# Exploring a minibinder's interface with NicR

NicR is a helix-turn-helix transcriptional repressor from Pseudomonas putida. The site explored here lay on a helix near its C-terminus and the loop leading into it.

Target sequence: MSKKTTPSSAPLDNTPYDVTEQVGHLLRKAYQRHTAIFQQQACDPQLTSIQFVTLCALRDHGPSSQAELIKATAVDQATIRGIVERLKARELVQLSPDPGDRRKVIVELTESGAALLDAMIPCARQISELSMGSLNAGERVAILYLLRKMIDSDENAG

Starting design, an 88-residue minibinder: MSLEERLRKEGKQVLEAYIFIARDQIENLRKKALKKAKKESPEEAFEEYLRRKKEIILRQAEKLKRYLREMGYPEELVDEFYEELKKQ

The predicted pose of the binder on its target:
């Protein structure tokens, strides 16, 4: 009856699944915390966090197609279209035809968009600090490293 | 707790984070070196591993130093933690 057993290196398939301990769930809640803090603390109350990221992408990459913005922001095509429409309505970006494909548009920062972006950066820094919450000084360094490592996993495979 | 004691505690937390990062990068380097040793010269793979390991430690020590300076830590404490990381 008594038998020497070898420790398992992996969980058994019949272990209970707890979604609240899963990385996807935790990332969603952490992002929701960040988004809520952004809405409360942004210098411009009309600007959402993803609109701010979109403006940053345009500053960093220059005039961009919607496909390039989707790649930079990780949002779907319907979402980026809505973002671009709202930013255009505020005159923060302007649209022009793509020289290579007239059915596509190129999105570019205006002077007003660039100025708003610059004004928002100090608030964005504070929003990041508040989003980190109770993380200690070392944990704040480590979480950025771990998130970047996770995001870059496919690049390391190639 | 005095300000000096608080800064030392927080700086130690940051130091431990950079040690963790360096060890993780060195482990990935070790795995790549083992693959190279199986395909090519084991001696060259090991020598390159040792060289790049030292480079990783120095790079993380420089990042630690830059980070602590940006956060306003006293230079004596910055130097202490820099040297402690280099000993890893």
């Amino acid at each position: 009856m008594s038998k020497k057993t070898t420790p398992s290196s992996a969980p058994l398939d019949n272990t209970p699944y707890d979604v609240t301990e899963q990385v996807g769930h935790l990332l969603r809640k952490a992002y929701q915390r960040h988004t809520a803090i952004f809405q409360q603390q942004a210098c411009d109350p009309q600007l959402t966090s993803i609109q701010f990221v979109t403006l940053c992408a345009l500053r960093d990459h220059g005039p961009s197609s919607q496909a390039e913005l989707i790649k930079a922001t990780a949002v779907d095509q319907a979402t980026i279209r809505g973002i671009v429409e709202r930013l255009k309505a505020r005159e923060l970006v302007q649209l022009s035809p793509d020289p290579g494909d007239r059915r596509k548009v190129i999105v570019e920062l205006t002077e007003s968009g660039a100025a708003l972006l610059d004004a928002m950066i100090p608030c964005a820094r504070q929003i990041s600090e508040l989003s980190m919450g109770s993380l200690n000084a070392g944990e704040r360094v480590a979480i950025l490293y771990l998130l970047r490592k996770m995001i870059d996993s496919d690049e390391n495979a190639g | 707790m005095s300000l000096e004691e608080r800064l030392r505690k927080e700086g130690k937390q940051v130091l431990e984070a950079y040690i963790f990062i360096a060890r993780d990068q060195i482990e990935n380097l070790r795995k790549k070196a083992l693959k190279k040793a199986k395909k090519e010269s084991p001696e060259e793979a090991f020598e390159e591993y040792l060289r790049r390991k030292k480079e990783i430690i120095l790079r993380q020590a420089e990042k630690l130093k830059r980070y602590l300076r940006e956060m306003g830590y006293p230079e004596e404490l910055v130097d202490e933690f820099y040297e402690e990381l280099k000993k890893q």

The site ran from NicR's Asn136, past the small Ala137 and Gly138, across a hydrophobic stretch of Val141, Ala142, Tyr145 and Leu146, to Lys149. The binder laid its first helix along this surface, with Tyr67 reaching in from its second.

All structures here were computer models, and the effects on binding were predicted by evaluating those models, not measured. Each mutant was compared with the parent sequence, meaning the best design up to that point.

## 1. A17V and D24W

The binder's Ala17 sat against NicR's Gly138 and Val141. Its Asp24, further along the first helix, leaned on and hydrogen-bonded to the target's Tyr145 and formed a salt bridge with Lys149.

The mutant was predicted to bind far worse and was dropped. It could not be placed reliably on the target. Valine may have crowded a close fit, or tryptophan may have cost important polar contacts, but the two effects could not be separated.

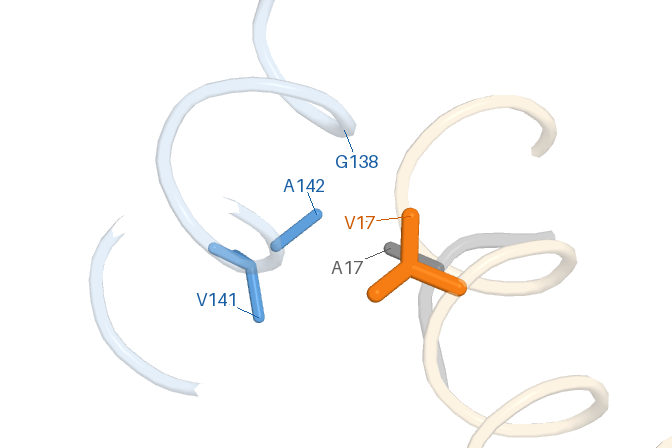
The A17V change beside NicR's Gly138, Val141 and Ala142, with the old side chain gray, the new one orange and target residues blue. The close-ups each come from a single predicted structure, whose polar contacts are dashed; the discussion ignores those that don't recur across predictions.

## 2. A17V and Q25L

The same valine replaced Ala17 opposite the target's Gly138 and Val141, while leucine replaced the binder's Gln25, which rested on NicR's Tyr145.

Again the modelled interaction got far weaker, with no dependable binding arrangement, and the parent sequence stayed. Suspicion fell on the shared A17V, although it was never tested alone. Glycine lets a neighboring helix come very close, which may have left no room for a branched side chain.

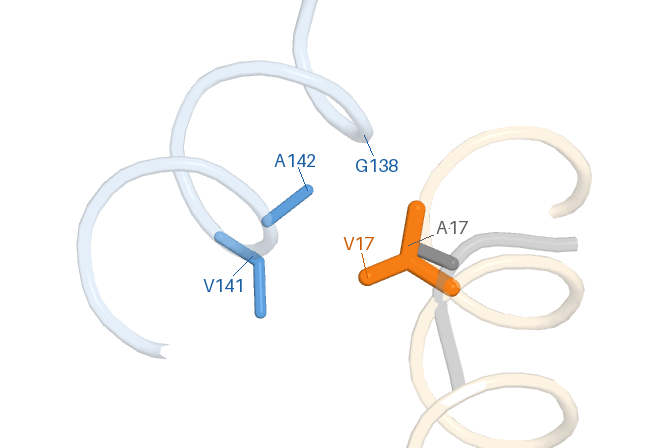
The A17V change with the target's Gly138, Val141 and Ala142.

## 3. L15F and K54R

Neither Leu15 in the binder's first helix nor Lys54 in its second made lasting contact with NicR.

The changes were predicted to be harmless but brought no gain, so they were not kept. The new side chains also stayed off the target, and each preserved its predecessor's character, hydrophobic or positive, which probably explained the tolerance.

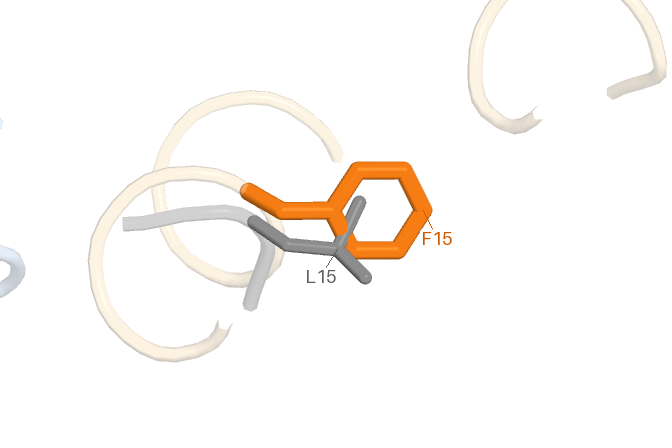
The L15F change, with no target residue near enough to draw.

## 4. V14T and F20W

In the first helix, Val14 touched NicR's Ala137, and Phe20 lay against the target's Tyr145 and Leu146.

Predicted binding was about the same, and the parent sequence was retained. Trp20 kept phenylalanine's partners, while Thr14 only grazed NicR's Ala137, Gly138 and Val141. The binder's Glu10 settled against Ala137, and its Gln13 gained a hydrogen bond to that residue's backbone. Small gains and losses may have cancelled.

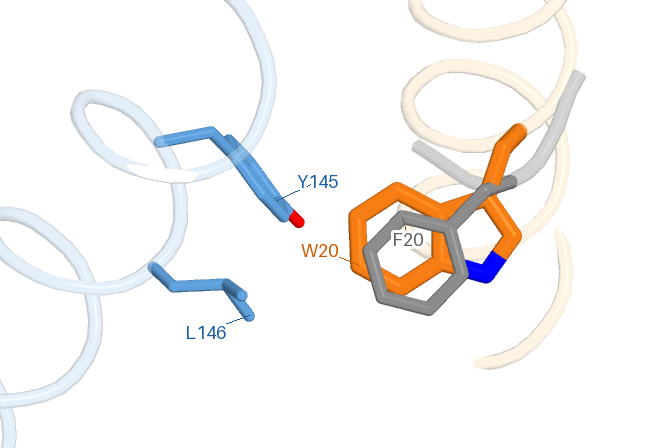
The F20W change next to NicR's Tyr145 and Leu146.

## 5. F20W and K65M

Tryptophan again replaced Phe20 over the target's Tyr145 and Leu146. This time methionine also replaced Lys65, a second-helix residue outside the interface.

This mutant was predicted to bind slightly more tightly and became the parent sequence. Trp20 touched the same target residues, and Met65 did not engage NicR. The larger ring may have covered the hydrophobic patch better, or methionine may have suited the binder's own fold. Neither change could claim the small gain alone.

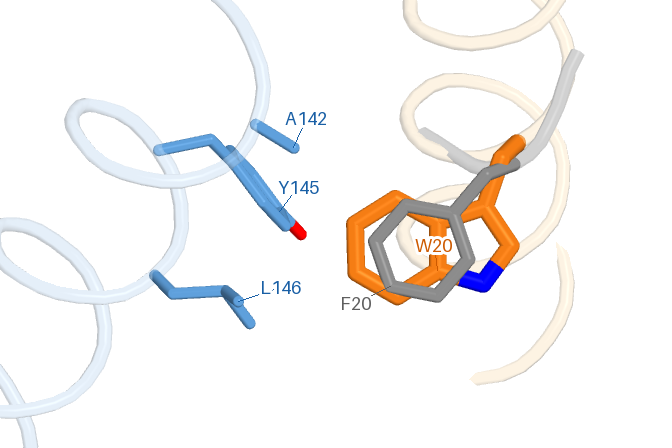
The F20W change with NicR's Ala142, Tyr145 and Leu146.

## 6. W20F and Y67R

The binder's Trp20, lying on NicR's Tyr145 and Leu146, reverted to phenylalanine. Its Tyr67, which pressed on the target's Val141, became arginine.

The modelled interaction was essentially unchanged, so neither change was carried forward. Phe20 covered the same patch, Arg67 only brushed Val141, and the binder's Glu10 gained contact with NicR's Ala137. Either aromatic ring seemed to serve at position 20.

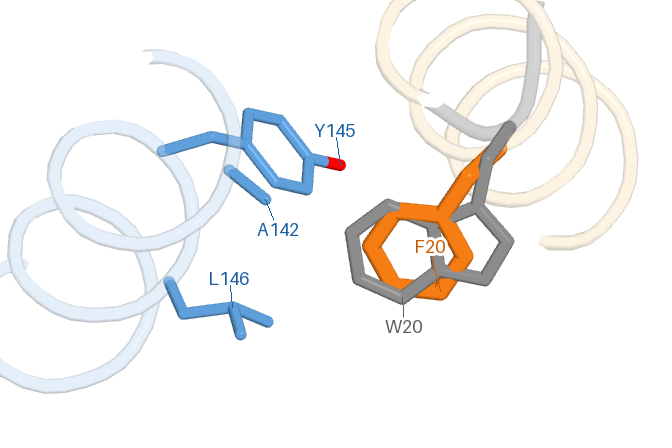
The W20F change facing the target's Ala142, Tyr145 and Leu146.

## 7. Y18L and W20V

Two aromatic residues in the first helix became aliphatic: Tyr18, which touched NicR's Val141, and Trp20, which touched its Tyr145 and Leu146.

The pair was predicted to be very harmful and was discarded. No trustworthy model of the complex emerged. Valine was plausibly too short to cover what phenylalanine and tryptophan both reached, and it is less comfortable in a helix, but losing Tyr18 could also have been responsible.

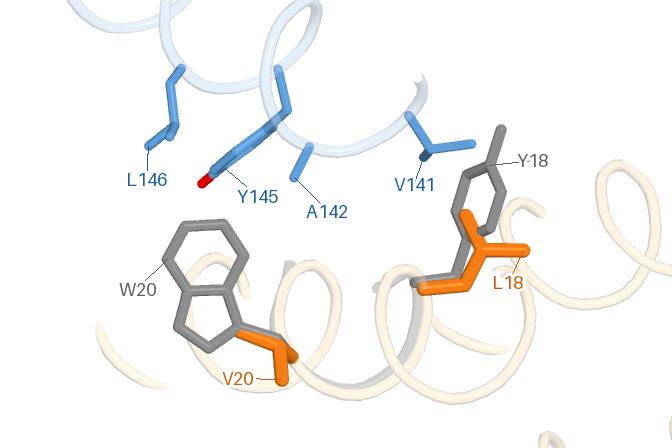
The W20V and Y18L changes with NicR's Val141, Ala142, Tyr145 and Leu146.

## 8. W20F and K86L

Phenylalanine once more replaced Trp20 against the target's Tyr145 and Leu146. Leucine replaced Lys86, which lay in the binder's third helix without a regular partner on NicR.

Together they were predicted to be harmless, and the parent sequence stood. Phe20 preserved the contacts, and Leu86 remained outside the interface. Any advantage of tryptophan over phenylalanine was therefore probably small.

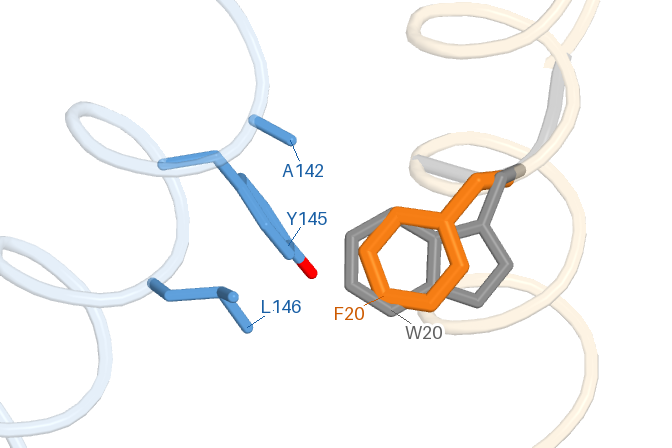
The W20F change beside NicR's Ala142, Tyr145 and Leu146.

## 9. E10A and Y67M

Glu10, early in the binder's first helix, only skimmed NicR's Ala137, while the binder's Tyr67 rested on the target's Val141.

The mutant was predicted to bind about as well as the parent sequence and was not adopted. Ala10 still skimmed Ala137, and Met67 made only glancing contact with Val141. Apparently neither the glutamate's charge nor the tyrosine's ring was essential.

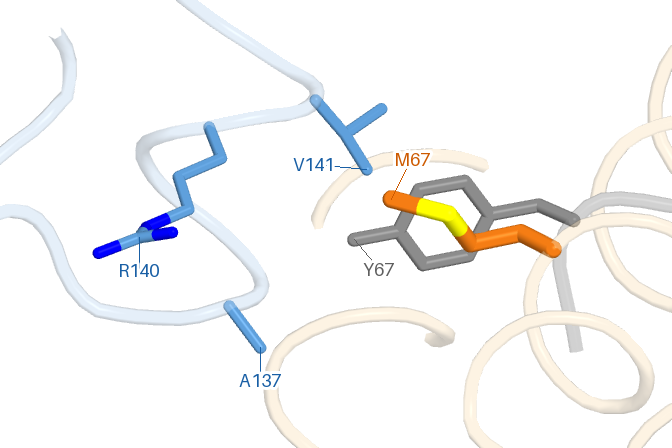
The Y67M change near the target's Ala137, Arg140 and Val141.

## 10. Y18I and I21M

In the middle of the first helix, Tyr18 met NicR's Val141 and Ile21 met its Tyr145.

With these changes the binder was predicted to bind more weakly, and they were set aside. Ile18 had no lasting target contact, while Met21 reached both Val141 and Tyr145. The binder's Val14 picked up Val141, and its Gln25 picked up NicR's terminal Gly158. Meanwhile, the binder's Ala17 and Asp24 lost their packing against Val141 and Tyr145, respectively. The helix seemed to have shifted into a poorer fit, though either change could have caused that.

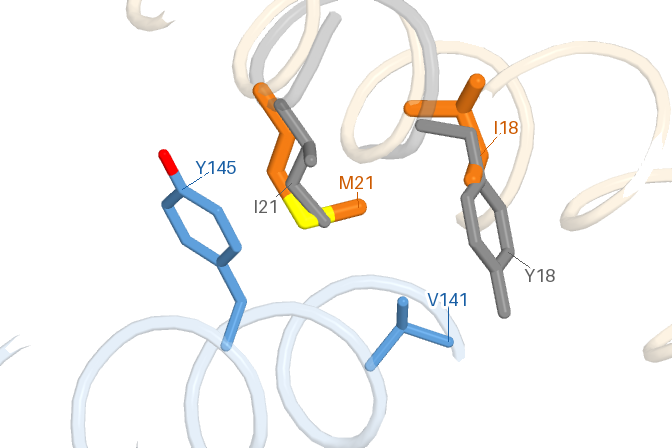
The I21M and Y18I changes with NicR's Val141 and Tyr145.

## 11. Q13E and Y67R

The binder's Gln13 lay against Asn136 in the target's loop, and its Tyr67 against NicR's Val141. Both became charged residues.

The modelled interaction got stronger, making this the new parent sequence. Glu13 and Arg67 kept the same partners, so the contacts did not explain the gain. Y67R had been neutral alongside W20F, which hinted at a role for Glu13 or for the combination, but neither change was tested alone.

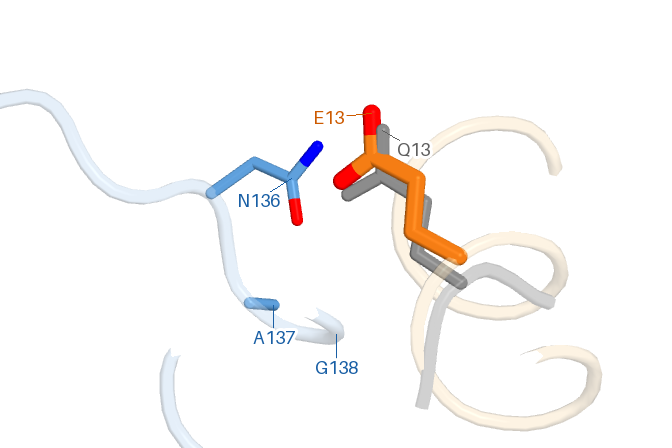
The Q13E change beside the target's Asn136, Ala137 and Gly138.

## 12. Q60N and Y73V

Gln60 sat in the binder's second helix and Tyr73 in the loop after it. Neither touched NicR consistently.

This mutant was predicted to bind far more weakly and was rejected. It had no reliable position on the target, and the old residues' contacts offered no explanation. The binder's own fold may have suffered, since asparagine favors helices less than glutamine does and valine cannot fill a tyrosine's space.

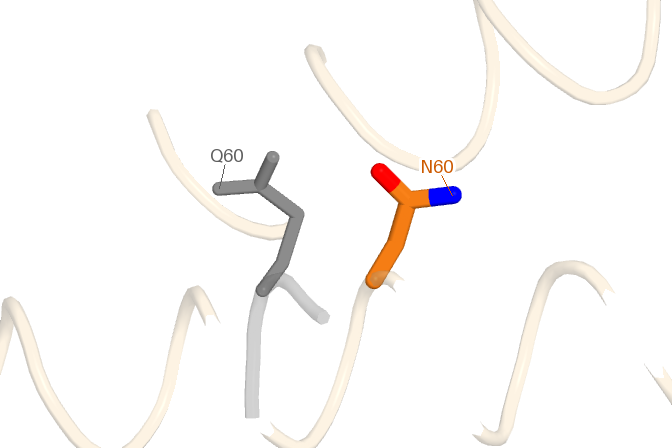
The Q60N change, with the old binder laid onto the new pose and no target residue close enough to draw.

## 13. R23K and L50K

Lysine replaced both Arg23 in the first helix and Leu50 in the second, two binder residues without persistent target contacts.

The pair was predicted to be helpful and joined the parent sequence. Neither lysine engaged NicR, but the binder's Arg67 now formed a salt bridge with the target's Glu129. The changes may have subtly adjusted the helices and brought those opposite charges together, although which lysine mattered was unclear.

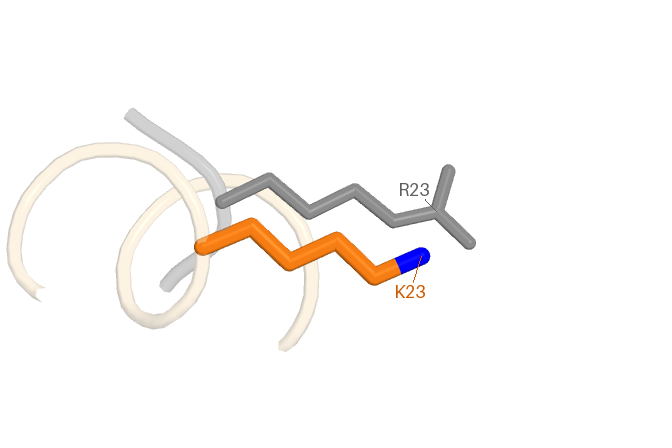
The R23K change, with no NicR residue close enough to show.

## 14. I21D and R67W

The binder's Ile21 lay against NicR's Tyr145, and its Arg67 was paired with the target's Glu129.

The modelled interaction became much weaker, and the parent sequence was kept. No convincing bound arrangement was found. Aspartate would have put a charge where a hydrophobic side chain had met an aromatic ring, and tryptophan could not form the salt bridge. Either or both may have done the damage.

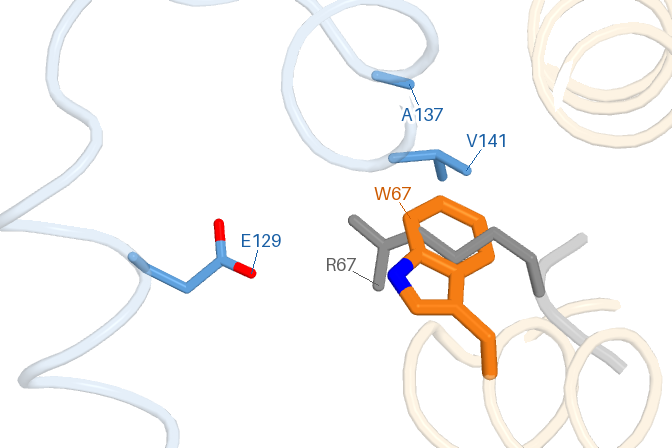
The R67W change with NicR's Glu129, Ala137 and Val141.

## The final design

Mutant 13 was the best overall, carrying Q13E, F20W, R23K, L50K, K65M and Y67R. It was predicted to bind far better than the starting design, with moderate confidence in the modelled interface.

Final sequence: MSLEERLRKEGKEVLEAYIWIAKDQIENLRKKALKKAKKESPEEAFEEYKRRKKEIILRQAEKLMRRLREMGYPEELVDEFYEELKKQ

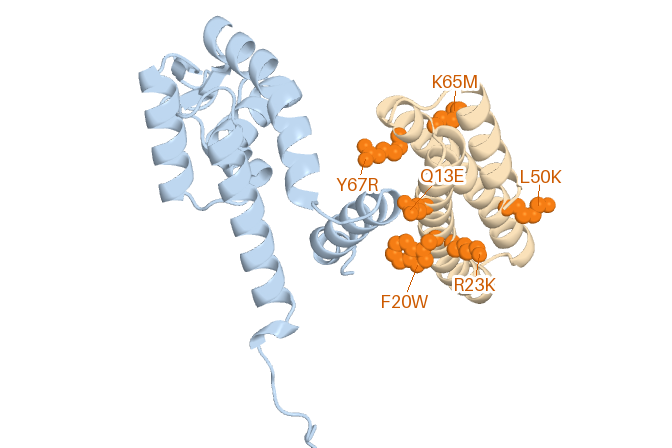
The whole final complex, with NicR pale blue, the binder pale orange and side chains that differ from the start as orange spheres.

## What NicR wanted from a binder

The predictions favored a binder helix with a hydrophobic middle. Small Ala17 fitted against NicR's Gly138 and Val141, flanked by Val14 on the target's Ala137 and Tyr18 on its Val141. An aromatic residue at binder position 20, tryptophan or phenylalanine, covered NicR's Tyr145 and Leu146, while the binder's Ile21 and Gln25 also met Tyr145.

Polar contacts framed this core. The binder's Asp24 engaged NicR's Tyr145 and Lys149, and its Glu13 touched the target's Asn136 and hydrogen-bonded to the Ala137 backbone. Binder position 67 tolerated several side chains, but arginine offered a salt bridge to NicR's Glu129.

Because changes came in pairs, the warnings were tentative. The predictions disfavored mutants with extra bulk at binder position 17, aliphatic replacements for the rings at 18 and 20, a charge at 21, or tryptophan in place of the salt-bridging residues at 24 and 67. They also favored leaving Gln60 and Tyr73 alone, a reminder that residues outside an interface may help hold it in shape.